The target, a DUF3299 domain-containing protein from a Gammaproteobacteria bacterium: MSVKKSHGSLFRYINALTIFILFSFAMSFQAKAETGEKYKVIDWKDLVPASWRRPMIDPDPAEHHHVDTRSLASKLDKENIKLAGYMLPVKFTSNVVSEFILMPYLKHHVKTHTHHEPNQMIYVKLSQPLEVTNPYSPIWASGQLVLKSVDTPEGNTGYTLKKATTEEYLY

The starting design, a 74-residue minibinder: MTFEELSEKYQNSSNEILREALLFLFFNKNFSDDVDEAFEPFLEAMGISEDDEDIEEDYEAFKEVFEAYKEAKQ

Predicted starting complex, target first:
């Protein structure tokens, strides 16, 4: 079977064929209306537990271990959240991104030898691939936040944002 | 090679410059066909000074990805 990325059953072929050309815009509306969920707007400080202290020793990435769950805000686990930040693509082909890290700052905003703490990095799994034309602009990311770490070439994220969507950040 | 093969080769490289070069070339459509002219905007996007001690190594890494990208684009 050569059909890739099946998005449904055979009865969806008829809907997709009939409507796809006229209102691809309508499919976006249905997806958002189908979730119907309210997202809580949070800030990067909300991801840091009040009791958590920054490690005294610089965590050299020479050895990666499990992210300490005490560094993560357990109250936010499985919550639907919305957070603004900068994207660092991790899974992409051409300018189409499926997974990225959300961070509060870009590299040129911090020293190159400074790593973000795991609780300041979110691994984002998009519900639909995103075509990106300006990767250096901030974005809003919305989805279900979970306390699941992901090891990436850029470091260990403390969180994952599932079924995520994005919105342009208006200055 | 194809854009998919470029992604597989470079996007998870342990060399940060190879990863960043791939990102730059995939996401910035308005750069010169001349690698030397494209390198300066790349440095600016990365926040790397032209006076950086590793500039020659960074150039060679950027050039490797740039040439592979140009071939894949054709």
């Amino acid at each position: 079977m050569s059909v890739k990325k099946s998005h449904g059953s055979l009865f969806r072929y008829i809907n997709a064929l009939t409507i796809f050309i006229l209102f691809s815009f309508a499919m976006s509306f249905q997806a958002k209306a189908e979730t119907g969920e309210k997202y809580k707007v949070i800030d990067w400080k909300d991801l840091v537990p009040a009791s958590w202290r920054r490690p005294m020793i610089d965590p050299d990435p020479a050895e990666h271990h499990h992210v300490d769950t005490r560094s993560l805000a357990s109250k936010l686990d499985k919550e639907n959240i919305k957070l603004a930040g900068y994207m660092l693509p991790v899974k992409f082909t051409s300018n189409v991104v499926s997974e990225f890290i959300l961070m509060p700052y870009l590299k040129h905003h911090v020293k190159t030898h400074t790593h973000h703490e795991p609780n300041q990095m979110i691994y984002v799994k998009l519900s639909q691939p995103l075509e990106v034309t300006n990767p250096y602009s901030p974005i809003w990311a919305s989805g279900q936040l979970v306390l699941k770490s992901v090891d990436t070439p850029e470091g260990n994220t403390g969180y994952t944002l599932k079924k995520a969507t994005t919105e342009e950040y208006l200055y | 090679m194809t854009f998919e093969e470029l992604s597989e080769k470079y996007q998870n490289s342990s060399n940060e410059i190879l990863r960043e070069a791939l990102l730059f070339l995939f996401f910035n459509k308005n750069f010169s066909d001349d690698v030397d002219e494209a390198f300066e905007p790349f440095l600016e996007a990365m926040g790397i000074s032209e006076d950086d001690e590793d500039i020659e190594e960074d150039y060679e890494a950027f050039k490797e990805v740039f040439e592979a990208y140009k071939e894949a684009k054709q």

The site comprised the target's strand residues Leu88 to Thr93, Val96 and Val97, the loop residues Ser94, Asn95, Val132, Pro135, Tyr136, Pro153 and Glu154, and Lys107 and His108 in a helix. The binder's second helix made most of the contacts, presenting Leu22, Leu23, Phe26 and Phe27 to the surface around target Phe92 and bringing Glu16, Arg19 and Glu20 toward the target's charged side chains. All structures and changes in binding were predicted by computation, and none was confirmed by measurement.

Met46Glu, in the binder's third helix, improved predicted affinity for the target. The methionine had only grazed target His108, whereas the glutamate lay against target Tyr136 and formed a hydrogen bond with it. A carboxylate is a good partner for a tyrosine hydroxyl, which may account for the gain. This mutant became the incumbent, the best design so far and the parent of the next mutant.

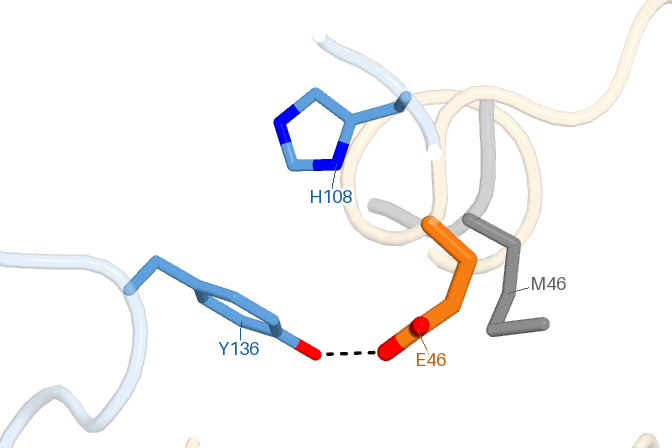
Met46Glu beside target His108 and Tyr136, with the old side chain gray, the new one orange and target residues blue. The close-ups each come from a single predicted structure, whose polar contacts are dashed; the text follows the consensus of the predictions, so the two can differ.

Glu20Asp, in the second helix, helped binding in the prediction and was carried forward. The shorter acid preserved the salt bridge to target Lys107, although it sat near the like charge of Glu154. Elsewhere, binder Arg19 gained a hydrogen bond to the backbone of target Pro153, while binder Ala45 lost contact with Tyr136. The benefit may therefore have come indirectly, through the neighboring arginine.

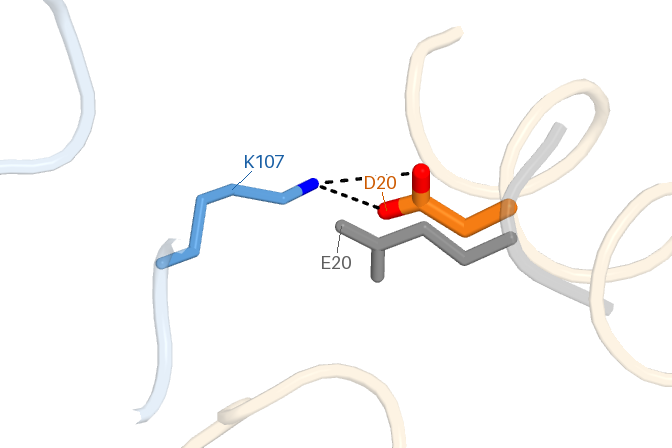
Glu20Asp with target Lys107.

Predicted binding after Phe27Met was far weaker. The phenylalanine, on the second helix, had nestled among target Pro89, Phe92, Asn95, Val97, Val132 and Pro135; methionine reached only Pro89, Pro135 and Tyr136. The binder shifted, its Phe26 taking over contacts with Pro89, Asn95 and Val97, and it lost both the Glu16 salt bridge to Lys107 and the new Arg19 hydrogen bond. A flexible chain apparently could not stand in for the broad ring.

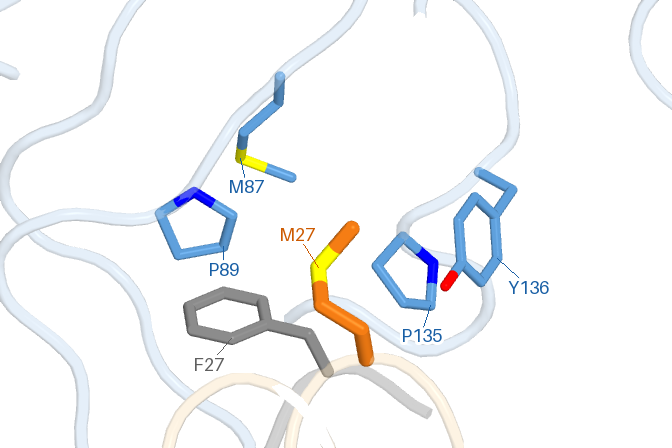
Phe27Met with target Met87, Pro89, Pro135 and Tyr136, the old binder laid onto the new pose.

For Phe27His, the prediction was a large reduction in binding. The mutant could not be placed on the target with confidence, so its contacts were unknown. A smaller, more polar ring would plausibly suit this mostly nonpolar pocket poorly.

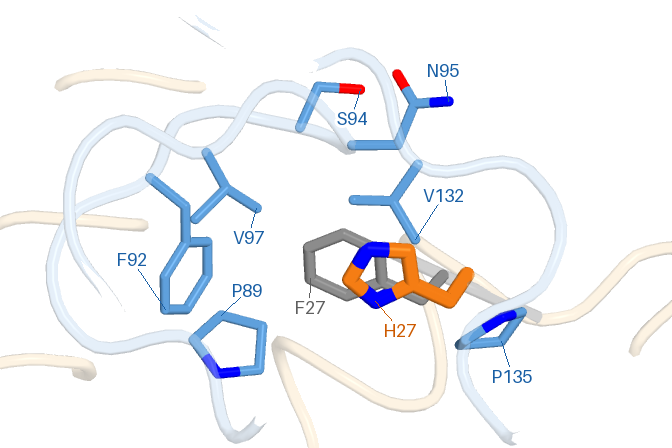
Phe27His laid onto the earlier design's pose, among target Pro89, Phe92, Ser94, Asn95, Val97, Val132 and Pro135.

Against the incumbent, the Leu23Arg mutant was predicted to bind far better. Leucine at this second-helix position had touched target Pro89 and Phe92. Arginine kept those contacts, extended to Leu88, donated a hydrogen bond to the Pro89 backbone and formed a salt bridge with Glu154. Its hydrocarbon stem seemed to do the leucine's work while its charged tip found polar partners. It became the new incumbent.

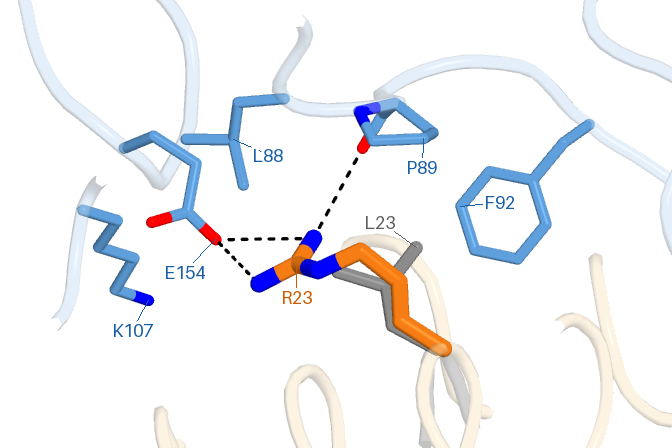
Leu23Arg with target Leu88, Pro89, Phe92, Lys107 and Glu154.

Modelled binding of the target deteriorated after Leu22Ala, one position along the helix. Leucine had rested against target Phe92, which alanine's methyl group could scarcely reach. The first helix also suffered: binder Phe3 left target Ser94, and binder Ser7 lost its hydrogen bond to the Phe92 backbone. The leucine's bulk probably both covered the ring and helped position that helix.

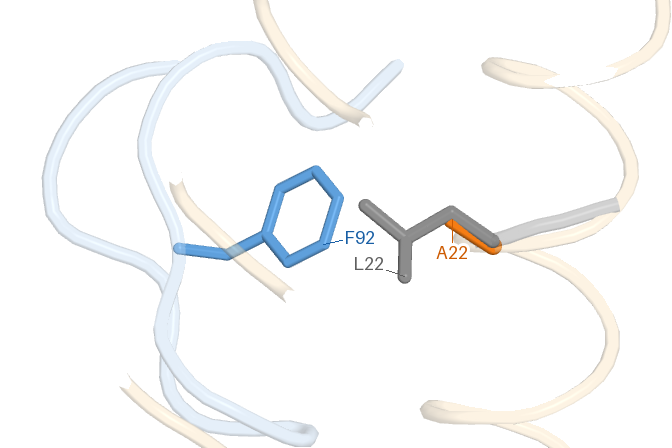
Leu22Ala with target Phe92.

Arg19Asn, also in the second helix, greatly weakened predicted affinity. Arginine had lain along target Pro153, hydrogen-bonded to its backbone and paired with Glu154. The short, neutral asparagine gave up all of this and merely brushed Phe92 and Glu154, suggesting a need for reach, positive charge or both.

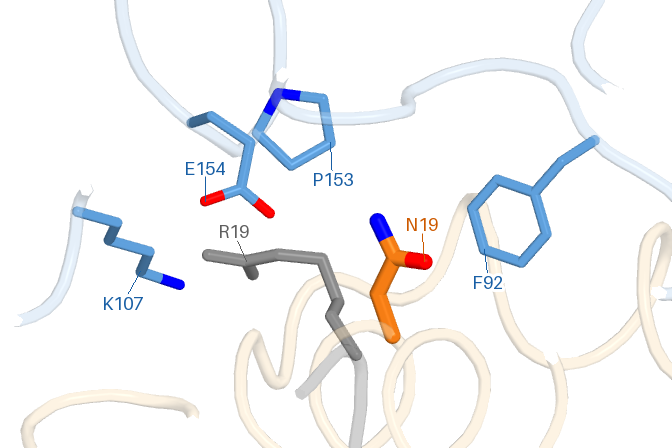
Arg19Asn with target Phe92, Lys107, Pro153 and Glu154.

Gln11Ser, in the first helix, neither helped nor hurt computed binding and was not retained. Serine stayed in contact with target Phe92 but lacked the glutamine's hydrogen bond to that residue's backbone. The bond evidently contributed little, perhaps because exposed polar groups can bond to water instead.

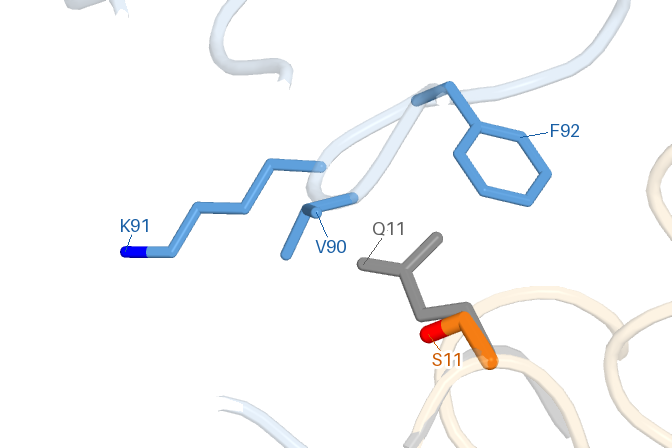
Gln11Ser with target Val90, Lys91 and Phe92.

Binding after Phe27Lys was expected to be weaker. Like methionine, lysine touched target Pro89, Pro135 and Tyr136 but abandoned Phe92, Asn95, Val97 and Val132. Poor filling of the pocket was again the likely cause, though the contacts did not explain why the charged residue cost less than methionine had in an earlier incumbent.

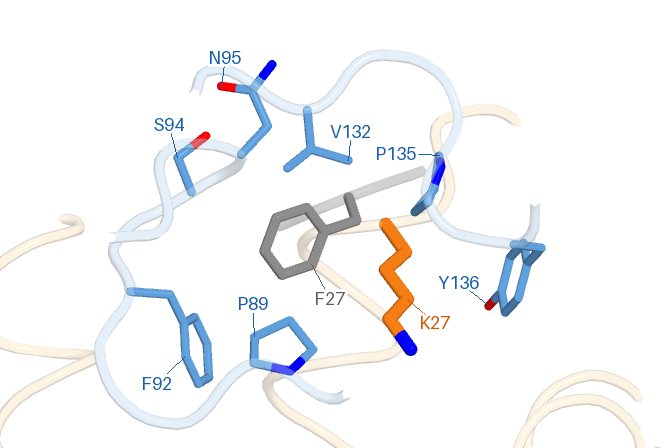
Phe27Lys with target Pro89, Phe92, Ser94, Asn95, Tyr136, Val132 and Pro135.

The prediction for Phe27Tyr was a sharp reduction in binding. Tyrosine maintained contact with target Pro89, Asn95, Val132 and Pro135 but lost Phe92 and Val97. The added hydroxyl may have kept the ring from seating fully. Aromatic character alone was not enough, and the phenylalanine stayed.

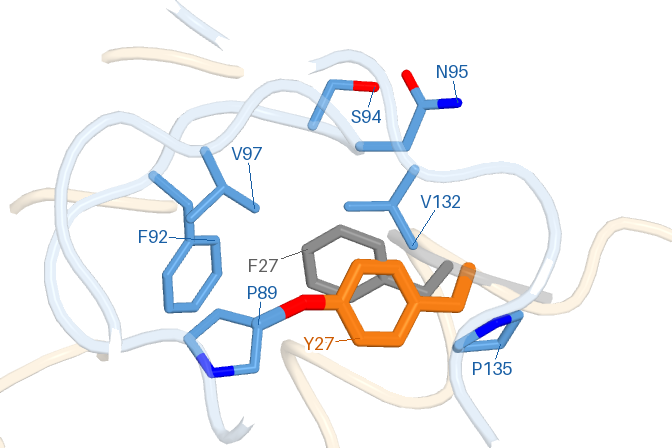
Phe27Tyr with target Pro89, Phe92, Ser94, Asn95, Val97, Val132 and Pro135.

The Arg23Met mutant was judged, by computation, a worse binder than the incumbent. Methionine reproduced the arginine's contacts with target Leu88, Pro89 and Phe92, but could make neither the backbone hydrogen bond nor the salt bridge to Glu154. The comparison pointed to the guanidinium group as an important part of arginine's advantage, without separating its polar interactions from each other.

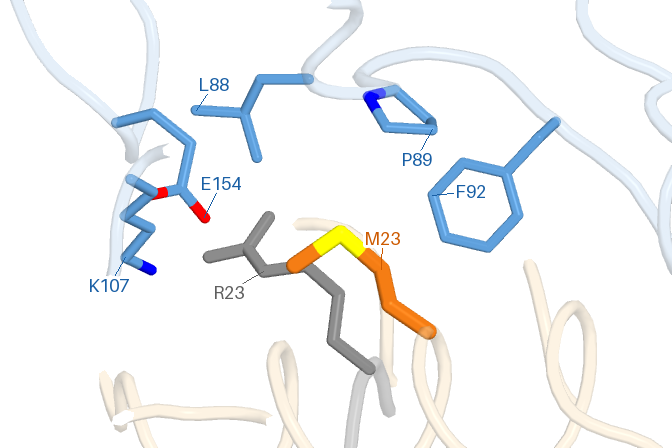
Arg23Met with target Leu88, Pro89, Phe92, Lys107 and Glu154.

Predicted binding remained comparable after Asn12Met, in the loop between the binder's first and second helices. Both side chains leaned on target Pro153, and the more hydrophobic one found no additional partner. The incumbent kept its asparagine.

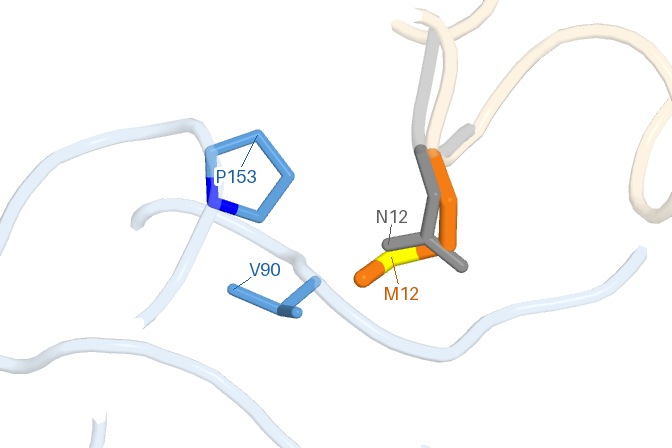
Asn12Met with target Val90 and Pro153.

Ala45Val, in the third helix, left predicted affinity essentially as it was. The hydrogen bond from this residue's backbone to target His108 persisted, as it required no particular side chain. Valine added contact with Tyr136, apparently too modest to matter, and was not adopted.

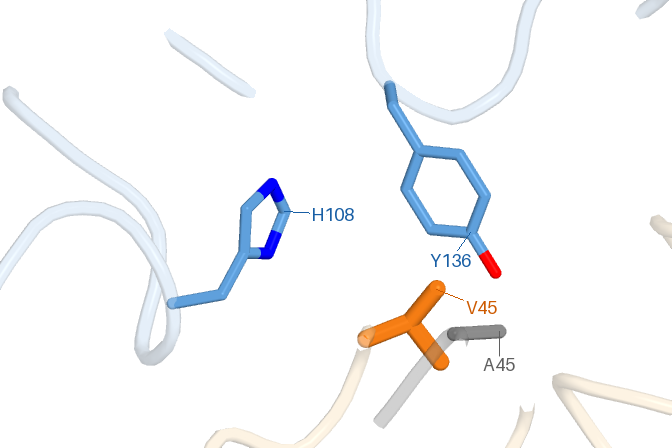
Ala45Val with target His108 and Tyr136.

Glu46Phe made no appreciable difference to modelled binding and was also set aside. In this incumbent, the glutamate no longer showed its hydrogen bond to target Tyr136 and only skimmed that residue and His108. Phenylalanine was similarly remote from Lys107 and Tyr136. Despite the earlier gain, the position now appeared peripheral.

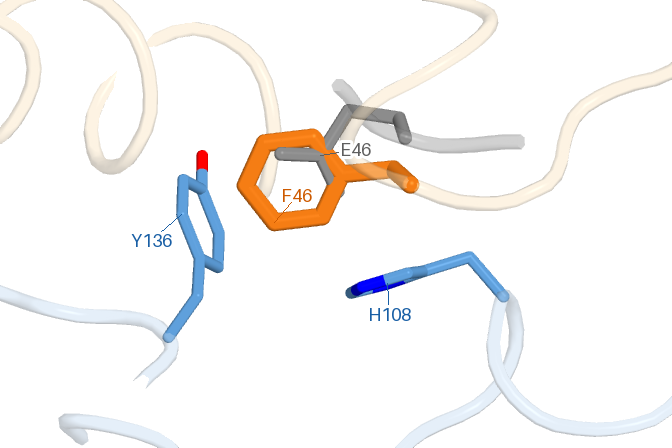
Glu46Phe with target His108 and Tyr136.

Computed binding after Asn12Thr was about the same, and the incumbent stood. Threonine retained only a faint touch on target Pro153, which implied that the asparagine's closer contact was dispensable.

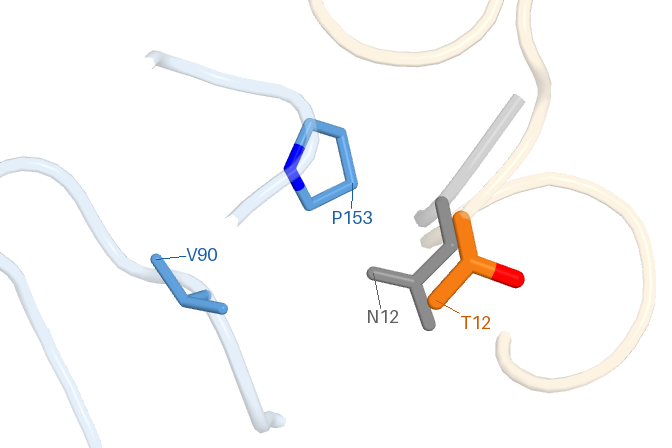
Asn12Thr with target Val90 and Pro153.

For Asn12Val, the prediction was a steep fall in binding. Valine had no lasting contact with the target, and the binder moved. Its Ser7 and Gln11 lost their hydrogen bonds to the backbone of target Phe92, its Phe3 left Ser94 to lie against Phe92 and bond with it backbone to backbone, and its Met1 backbone bonded to Thr93. Because similarly branched threonine and hydrophobic methionine had both been tolerated, neither property alone explained the loss, and the contacts did not reveal what caused the shift.

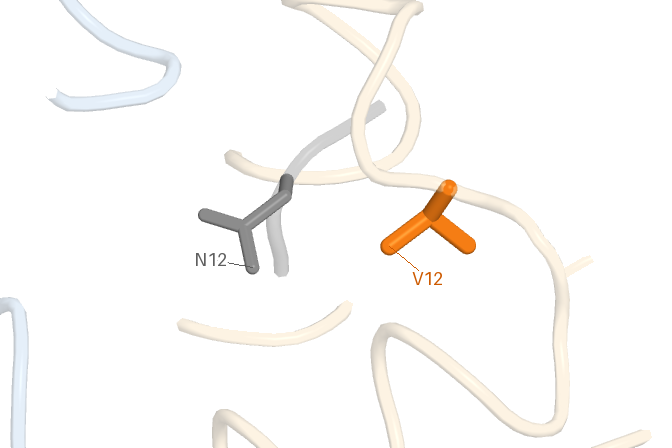
Asn12Val, with the old binder laid onto the new pose and no target residue near enough to be drawn.

The best design overall was Glu20Asp/Leu23Arg/Met46Glu, which had a confidently modelled interface and was predicted to bind far better than the starting design: MTFEELSEKYQNSSNEILRDALRFLFFNKNFSDDVDEAFEPFLEAEGISEDDEDIEEDYEAFKEVFEAYKEAKQ

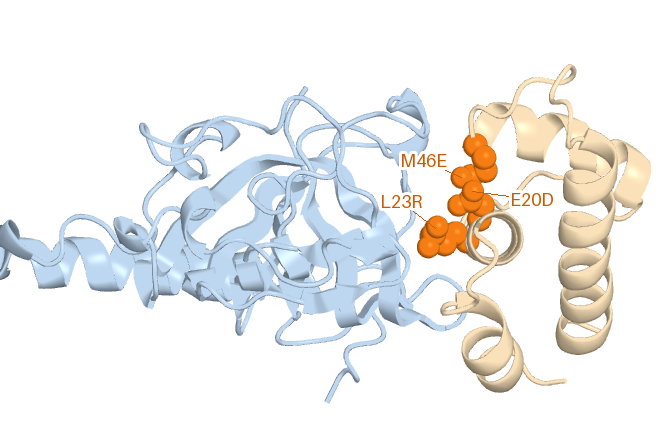
The final complex, with the target pale blue, the binder pale orange and the side chains that differ from the start as orange spheres.

The predictions favored a binder whose second helix combined close nonpolar fit with long, positive side chains. Position 27 called for phenylalanine in the pocket bounded by target Pro89, Phe92, Val97, Val132 and Pro135, and position 22 for leucine's bulk against Phe92, which the untested binder Phe26 also covered. Arginine was preferred at both 19 and 23, where it could lie along a target proline, bond to its backbone and pair with Glu154. Aspartate was favored over glutamate at 20, joining binder Glu16 opposite target Lys107. Positions 11, 45 and 46 were more permissive, although glutamate had improved on methionine at 46. The changes to avoid, on these predictions, were methionine, histidine, lysine or tyrosine at 27, alanine at 22, valine at the otherwise tolerant position 12, and neutral replacements for the arginines facing Glu154.